# Side-chain swaps in a nanobody against CutA

A tryptophan in a loop is the most distinctive residue of this site on the cation tolerance protein CutA, from the Microgenomates group. The site also includes helical residues rich in positive charge and a few strand residues. The binder is a 122-residue nanobody. All structures and binding effects described here are computed and would have to be confirmed by experiment.

Target sequence: MKTYPLTLTYITCKDESEAMRIGTELLRRRLCGCINIIPAMTSVYFWPPESDAIEEAHETVLIAKTIPERYPELEQTVLKIHSYDTPCVMAIPVSQVADKYYRWLMKEMEGSHETAG

Starting nanobody: QVQLQESGGGLVQAGGSLRLSCAVSGSISSFKSVDWYRQAPGKQRELVASLYRDGDTGYADSVKGRFTITRDNAKNTVYLQMNSLKPEDTAVYYCHALGPTDGGPRSPNDYWGQGTQVTVSS

Computed backbone of the complex, before any changes:
């Protein structure tokens, strides 16, 4: 099925500890079904605004796999708990995904399994 | 420049209580959160409790129901009430704050206190 409403949330973090902290909080709130942490990334950008000065930072990428309906609350949660004032938080729409993987992800975001007994 | 000063640590018997204080220079309400971390010898520093600007709180599972984080905006102070203390709670406790920013979009906005020792004896 080509139109699964799946979203990757791309988040840059100051380090792996922050990525883990934010990612596990999103999981606990069922705002995503899975996270990936990519511990080594170099960001390069102009700073301060409208400057020609190039700044380089070593950061960690957090990817949270979610759906469009959950993204607004996911974003607000990230903005609340992220150490940066203006963090990179963006949604990337997924055009296709394996059916079995999507079904597993959706089940995980439906909430906790009922406790037996 | 933001300064965080912890106090209230010490030696306490198991089952006892302590209240840690973190005095924050400037307006405490301007931060995204004020948090308590702890670090036992040979262990990674771990988040214990968070108090967010909107009043929401978070706790590590190991302390939920025993510890309570609160604030007094007039005194620019955050408290960690620690009840039913266990030897496993022995650690250096650090006050931590997120924001306010004076840097770029990727500049870390976190501030740390010097830490206060809590020792729980059996």
């Amino acid at each position: 099925m080509k139109t699964y409403p799946l979203t990757l949330t791309y988040i840059t973090c100051k380090d792996e500890s922050e990525a883990m902290r934010i990612g596990t909080e999103l999981l606990r709130r069922r705002l995503c079904g899975c996270i990936n942490i990519i511990p080594a990334m170099t960001s390069v950008y102009f700073w301060p605004p409208e400057s020609d000065a190039i700044e380089e930072a070593h950061e960690t990428v957090l990817i949270a796999k979610t759906i469009p309906e959950r993204y607004p609350e996911l974003e607000q949660t990230v903005l609340k708990i992220h150490s940066y004032d203006t963090p990179c938080v963006m949604a990337i729409p997924v055009s296709q995904v394996a059916d079995k993987y999507y079904r597993w992800l959706m089940k995980e975001m439906e909430g906790s399994h009922e406790t037996a007994g | 420049q933001v300064q965080l000063q912890e106090s209230g640590g010490g030696l306490v018997q198991a089952g006892g209580s302590l209240r840690l204080s973190c005095a924050v220079s400037g307006s405490i309400s301007s931060f995204k959160s004020v948090d308590w971390y702890r670090q036992a010898p040979g262990k990674q520093r771990e988040l214990v409790a968070s108090l967010y600007r909107d009043g929401d709180t978070g706790y590590a599972d190991s302390v939920k129901g025993r510890f309570t984080i609160t604030r007094d905006n007039a005194k620019n102070t955050v408290y960690l009430q620690m009840n039913s203390l266990k030897p496993e709670d022995t650690a250096v406790y650090y006050c931590h704050a997120l924001g306010p920013t004076d840097g770029g979009p990727r500049s870390p906005n976190d501030y740390w206190g010097q830490g206060t020792q809590v020792t729980v004896s059996s």

Numbering is sequential along each chain rather than following an antibody scheme. Residues belong to the binder unless marked as the target's. Each mutant is made from, and compared with, the parent sequence, meaning the best design so far.

## CDR1 and the flanking loops

Following K32H+D54Y+L98W+G104S, the binder is predicted to bind more weakly. In the parent, K32 hydrogen-bonds to the backbone of target L79, H82 and Y84, D54 forms a salt bridge with target K80, and L98 rests on target S83. The mutant cannot be placed reliably, so no single swap can be blamed.

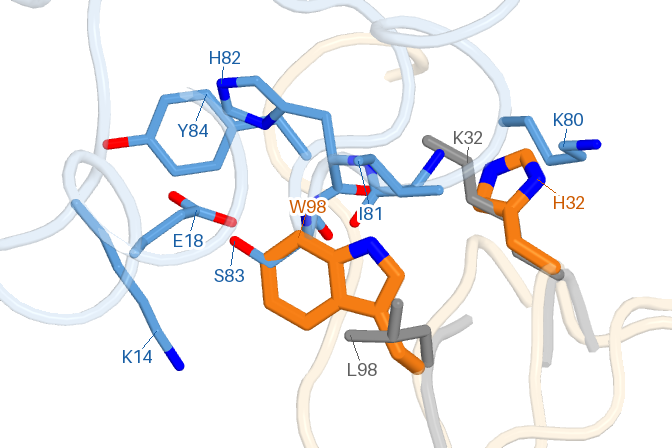
K32H and L98W on the earlier pose near target K14, H82, S83 and Y84, with old side chains gray, new ones orange and target residues blue. Each close-up shows one of several predicted models, with close polar atoms joined by dashes; the discussion ignores those that don't recur across predictions.

According to the prediction, S33R+G58S+N109P+D110E binds better than the parent. E110 keeps the salt bridge to target K14, while S58 and P109 make no steady contact. Elsewhere, G104 gains a backbone hydrogen bond with target T86 and R106 reaches target E55, although D56 loses its bridge to target R29. R33 lies near the like charge of target R21, so the gain may come despite it. All four swaps are carried forward.

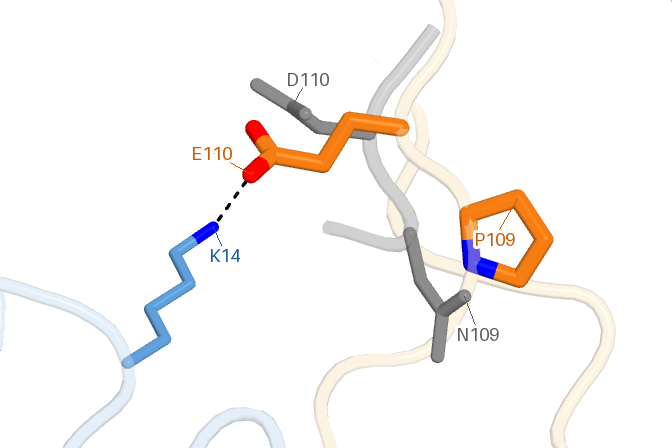
D110E and N109P, with the old binder laid onto the new pose and target K14 drawn.

For R33Y, the computed call is that binding is up. Tyrosine removes the like-charge pairing, lies against target R21 and hydrogen-bonds to it, and S50 gains a hydrogen bond to the same arginine. A neutral ring with a hydroxyl plausibly suits a guanidinium neighbour better than another cation does. Y33 joins the parent sequence.

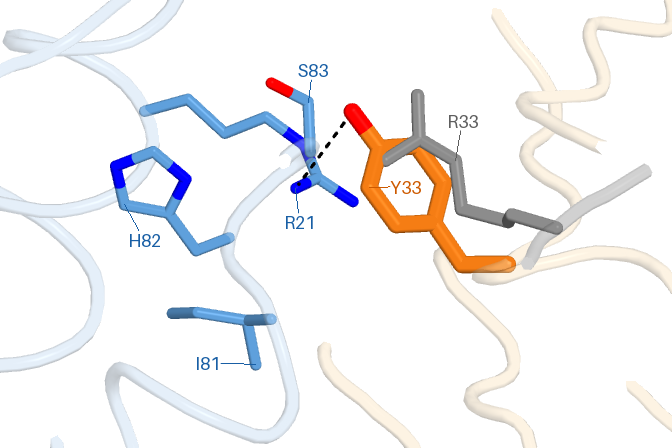
R33Y beside target R21, I81, H82 and S83.

## CDR3 and the target's tryptophan

In this model, Y33S+T101S+R106I+S107G appears to leave the binder far worse at binding, and no dependable pose emerges. The swaps remove the ring that meets target R21 and the charge with which R106, lying against target W47, pairs with target E55. They also trim side chains touching target D85, K14 and Y84. The cost may be cumulative.

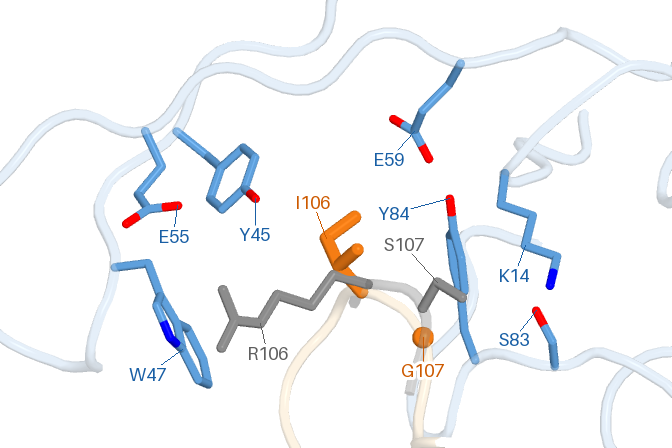
R106I and S107G among target K14, W47, E55 and Y84.

With Y33R+P105H+R106V+S107A, predicted binding is far weaker. The pose shifts, and H105 hydrogen-bonds to target T12 and E59. V106 still touches target W47 but cannot form the salt bridge to target E55, while R33 finds no steady partner. The new contacts evidently do not make up for the losses, so the parent stays.

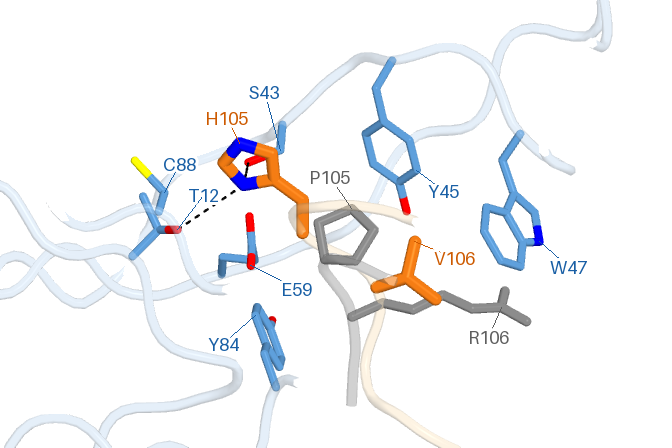
P105H and R106V near target T12, Y45, W47 and E59.

The K32Y+S50Q+T101Y+P105V mutant is predicted to bind far worse than the parent and has no trustworthy pose. It alters the hydrogen-bonding side chains at 32, 50 and 101, along with the proline nestled against target Y45, W47 and T86. Their separate effects cannot be distinguished.

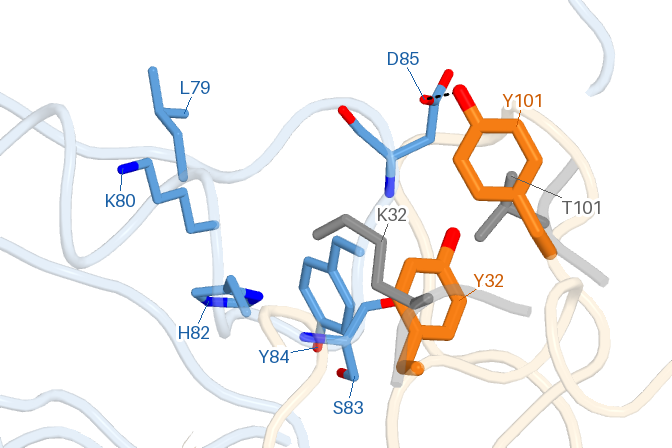
K32Y and T101Y near target L79, H82, Y84 and D85.

## Around the target's K80 helix

The computed call for K32L is that binding is sharply down. This swap alone is enough to leave the pose unresolved. The ammonium group of lysine can donate hydrogen bonds to the backbone carbonyls of target L79, H82 and Y84, where a helix gives way to a loop. Leucine cannot, which suggests that K32 anchors the binder.

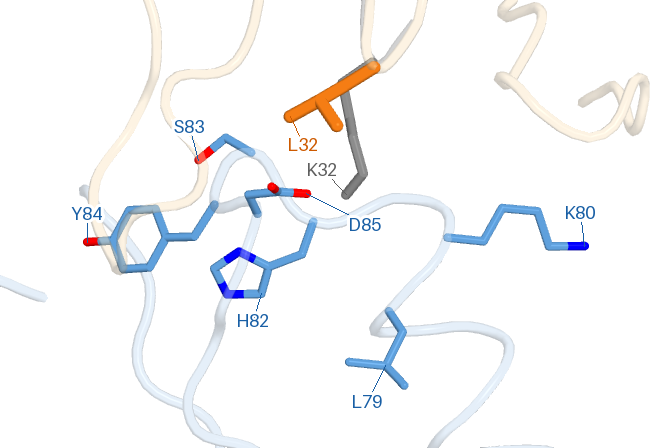
K32L beside target L79, H82, S83 and Y84.

In the model, Y33R+Y52G makes the binder much worse at binding. Glycine gives up the packing of Y52 against target K80 and I81, and R33 only grazes target I81. The hydrogen bonds from K32 to target L79 and from S50 to target R21 also disappear, suggesting that the two rings help seat their neighbours.

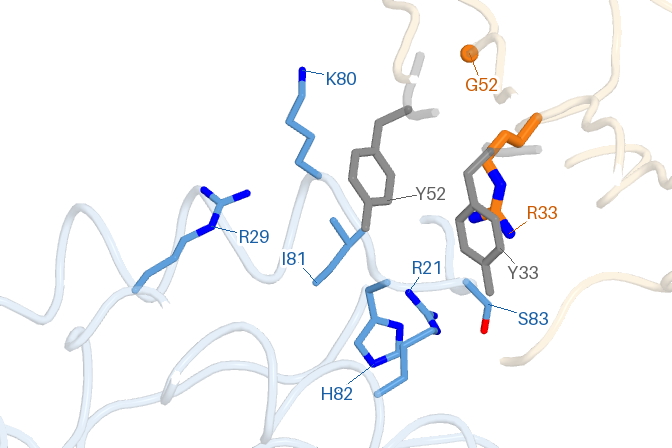
Y33R and Y52G near target R21, K80 and I81.

Following D54W+P105T, the binder is expected to bind more weakly. Tryptophan forfeits the salt bridge to target K80 and makes no lasting contact in its place. T105 retains target T86 but loses target Y45 and W47. Either loss could contribute, and a new bridge between K32 and target D85 does not rescue the mutant.

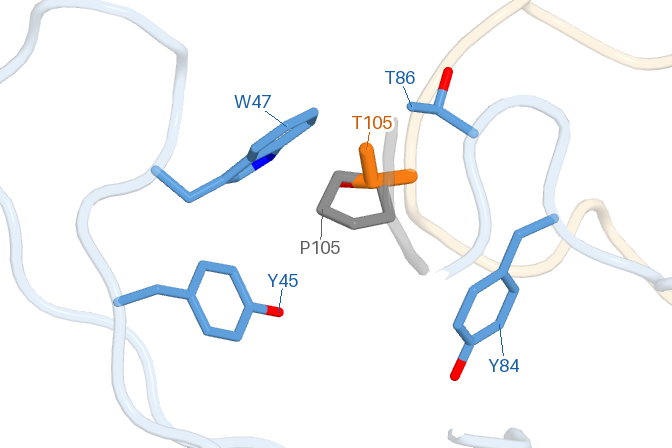
P105T near target Y45, W47, Y84 and T86.

## CDR2 and the rim of the interface

According to the prediction, Y59K binds about as well as the parent. Both side chains merely brush target R28, so this peripheral position probably contributes little. The swap is not kept.

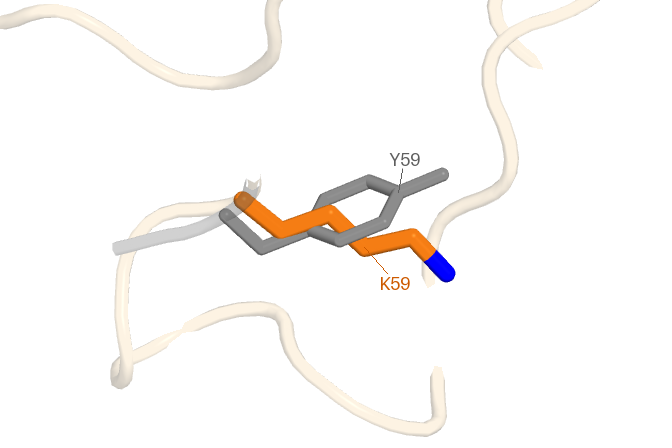
Y59K, with no target residue near enough to be drawn.

For Y33I+P105N+S107I+E110Q, the modelled call is that binding is down. I33 contacts target I81 instead of target R21, N105 leaves target Y45 and W47, and neutral Q110 loses the salt bridge to target K14. I107 adds contact with target S83, but this apparently does not compensate.

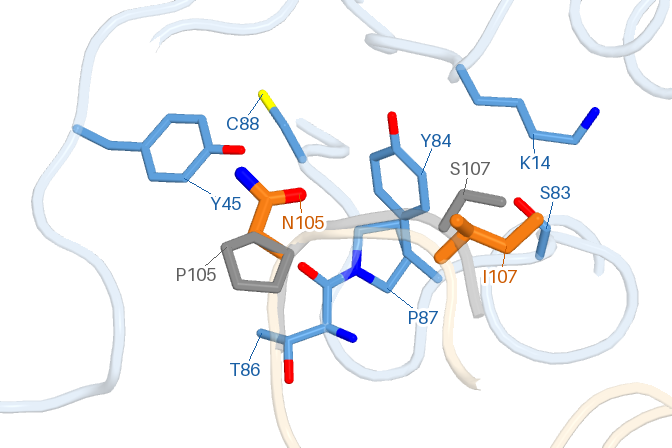
P105N and S107I near target K14, Y45, S83 and Y84.

In this model, Y52I+D56Y appears to weaken binding. Both new side chains touch target I81, but neither holds target K80. The salt bridges from D56 to target R29 and K80, present in this parent, are lost, as is the bridge from D54 to target K80. This basic patch seems to prefer carboxylates to extra hydrophobic surface.

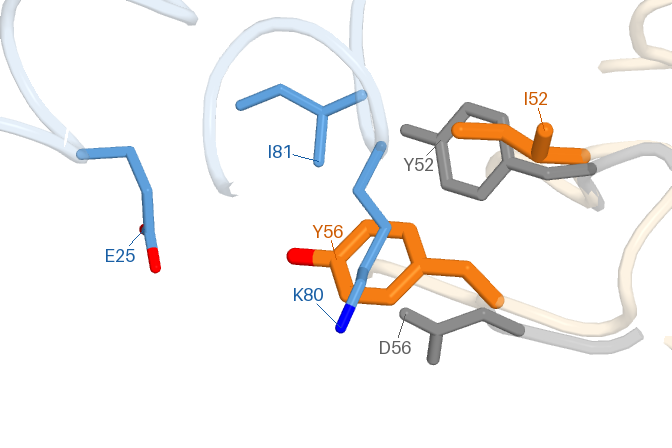
D56Y and Y52I near target E25, K80 and I81, with the old binder laid onto the new pose.

After K32W+Y52Q+Y59W+G103K, predicted binding is far weaker, and the binder's placement is uncertain. The mutant lacks both the lysine that grips the target backbone and the ring that covers target K80 and I81. Given K32L, losing the lysine could suffice, so little is learned about the other swaps.

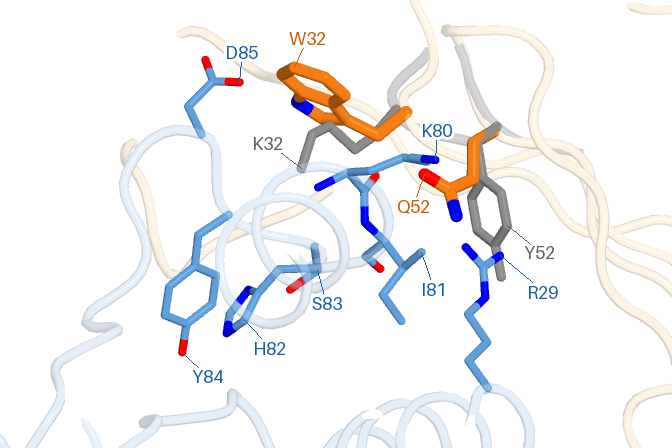
K32W and Y52Q on the earlier pose near target K80, I81, H82 and Y84.

The G103E mutant is predicted to bind much as the parent does. The backbone hydrogen bond to target T86 survives, while the one to target D85 gives way to side-chain packing. The position seems to tolerate a side chain without profiting from it, and glycine is retained.

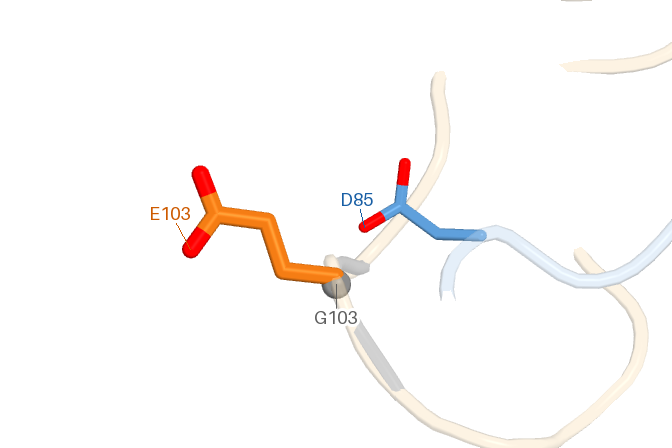
G103E beside target D85.

## Packing against the target's helices and loops

The computed call for Y52G+L98S is that binding is far down, with no credible pose. Both swaps shrink packing residues, one against target K80 and I81 and the other against target S83. The result agrees with the earlier Y52G mutant, although neither isolates that swap.

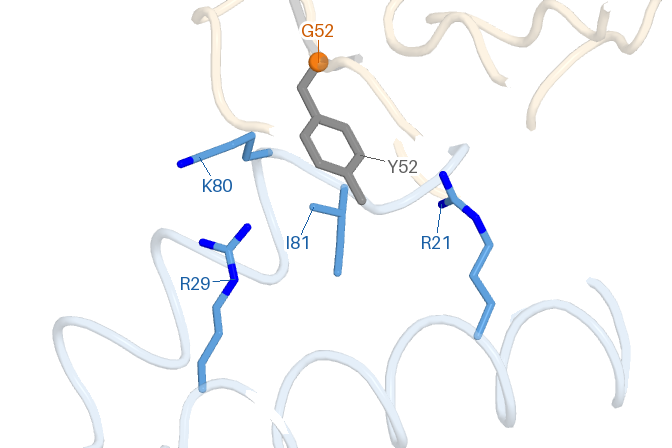
Y52G on the earlier pose near target R21, R29, K80 and I81.

In this model, L98M+P105H appears to improve binding. The longer, flexible methionine keeps target S83 and also reaches target K14. H105 preserves the contacts of proline with target Y45, W47 and T86, perhaps offering them a broader ring face. Y33 also gains contact with target S83. P105H appeared earlier in a much poorer mutant with different companions, and neither swap can be credited alone. Both are carried forward.

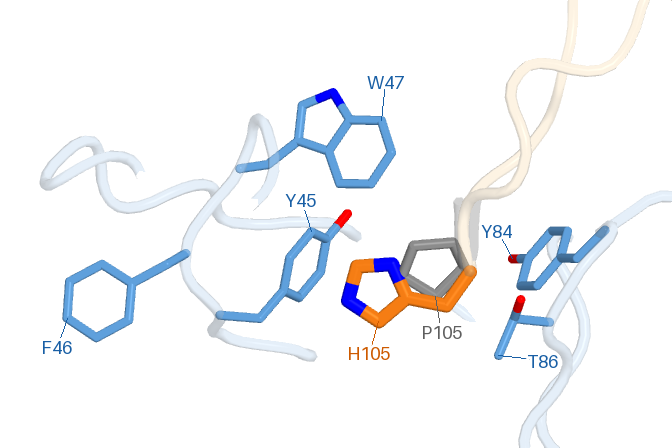
P105H among target Y45, F46, W47 and T86.

Following Y33L, the binder is predicted to bind far more weakly. In this parent, tyrosine spans target R21, I81 and S83, whereas leucine touches only target S83. D35 and S50 lose their polar links to target R21, and a new hydrogen bond to it from Y52 does not make up the difference. Hydrophobicity alone thus seems insufficient at position 33.

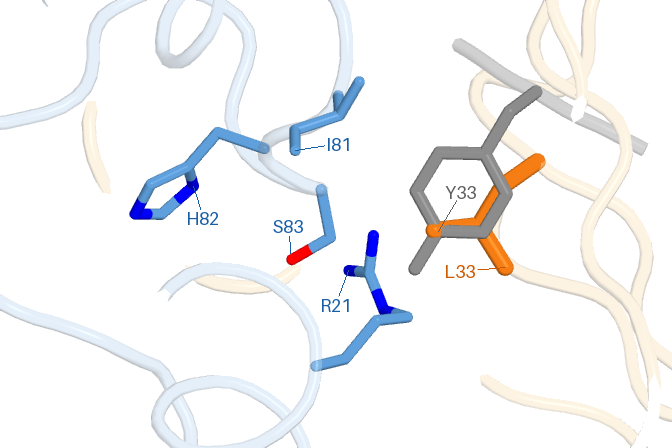
Y33L beside target R21, I81, H82 and S83.

## The interface as a whole

The best design carries S33Y+G58S+L98M+P105H+N109P+D110E relative to the start. It is predicted to bind far better than the starting nanobody, with moderate confidence in the modelled interface.

Final nanobody: QVQLQESGGGLVQAGGSLRLSCAVSGSISSFKYVDWYRQAPGKQRELVASLYRDGDTSYADSVKGRFTITRDNAKNTVYLQMNSLKPEDTAVYYCHAMGPTDGGHRSPPEYWGQGTQVTVSS

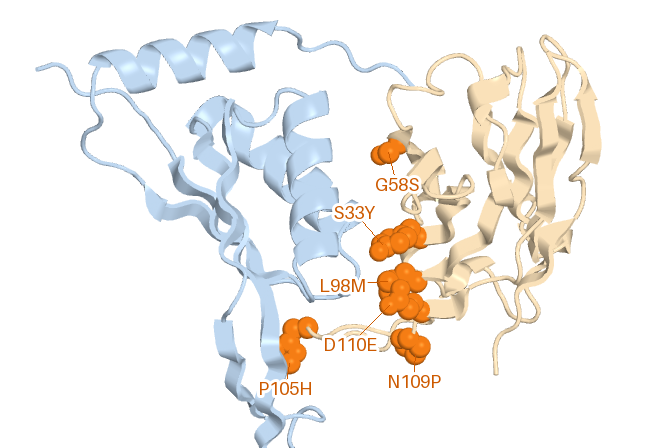
The final complex, with the target pale blue, the binder pale orange and side chains that differ from the start as orange spheres.

The predictions most clearly favor lysine at binder position 32, bonding to the backbone of target L79, H82 and Y84, and tyrosine at 33, covering target R21, I81 and S83. Single swaps support both. D35 and S50 supply further polar partners for target R21.

Evidence from combined swaps favors an aromatic residue at 52 against target K80 and I81, and carboxylates at 54, 56 and 110 facing target K80, R29 and K14. In CDR3, it favors methionine at 98, a ring at 105 against target Y45 and W47, and arginine at 106 paired with target E55. Positions 59 and 103 each tolerate the one swap tested alone, without predicted benefit.

The changes to avoid are replacing K32, putting a positive or aliphatic side chain at 33, stripping the ring from 52, and trading salt bridges for neutral bulk.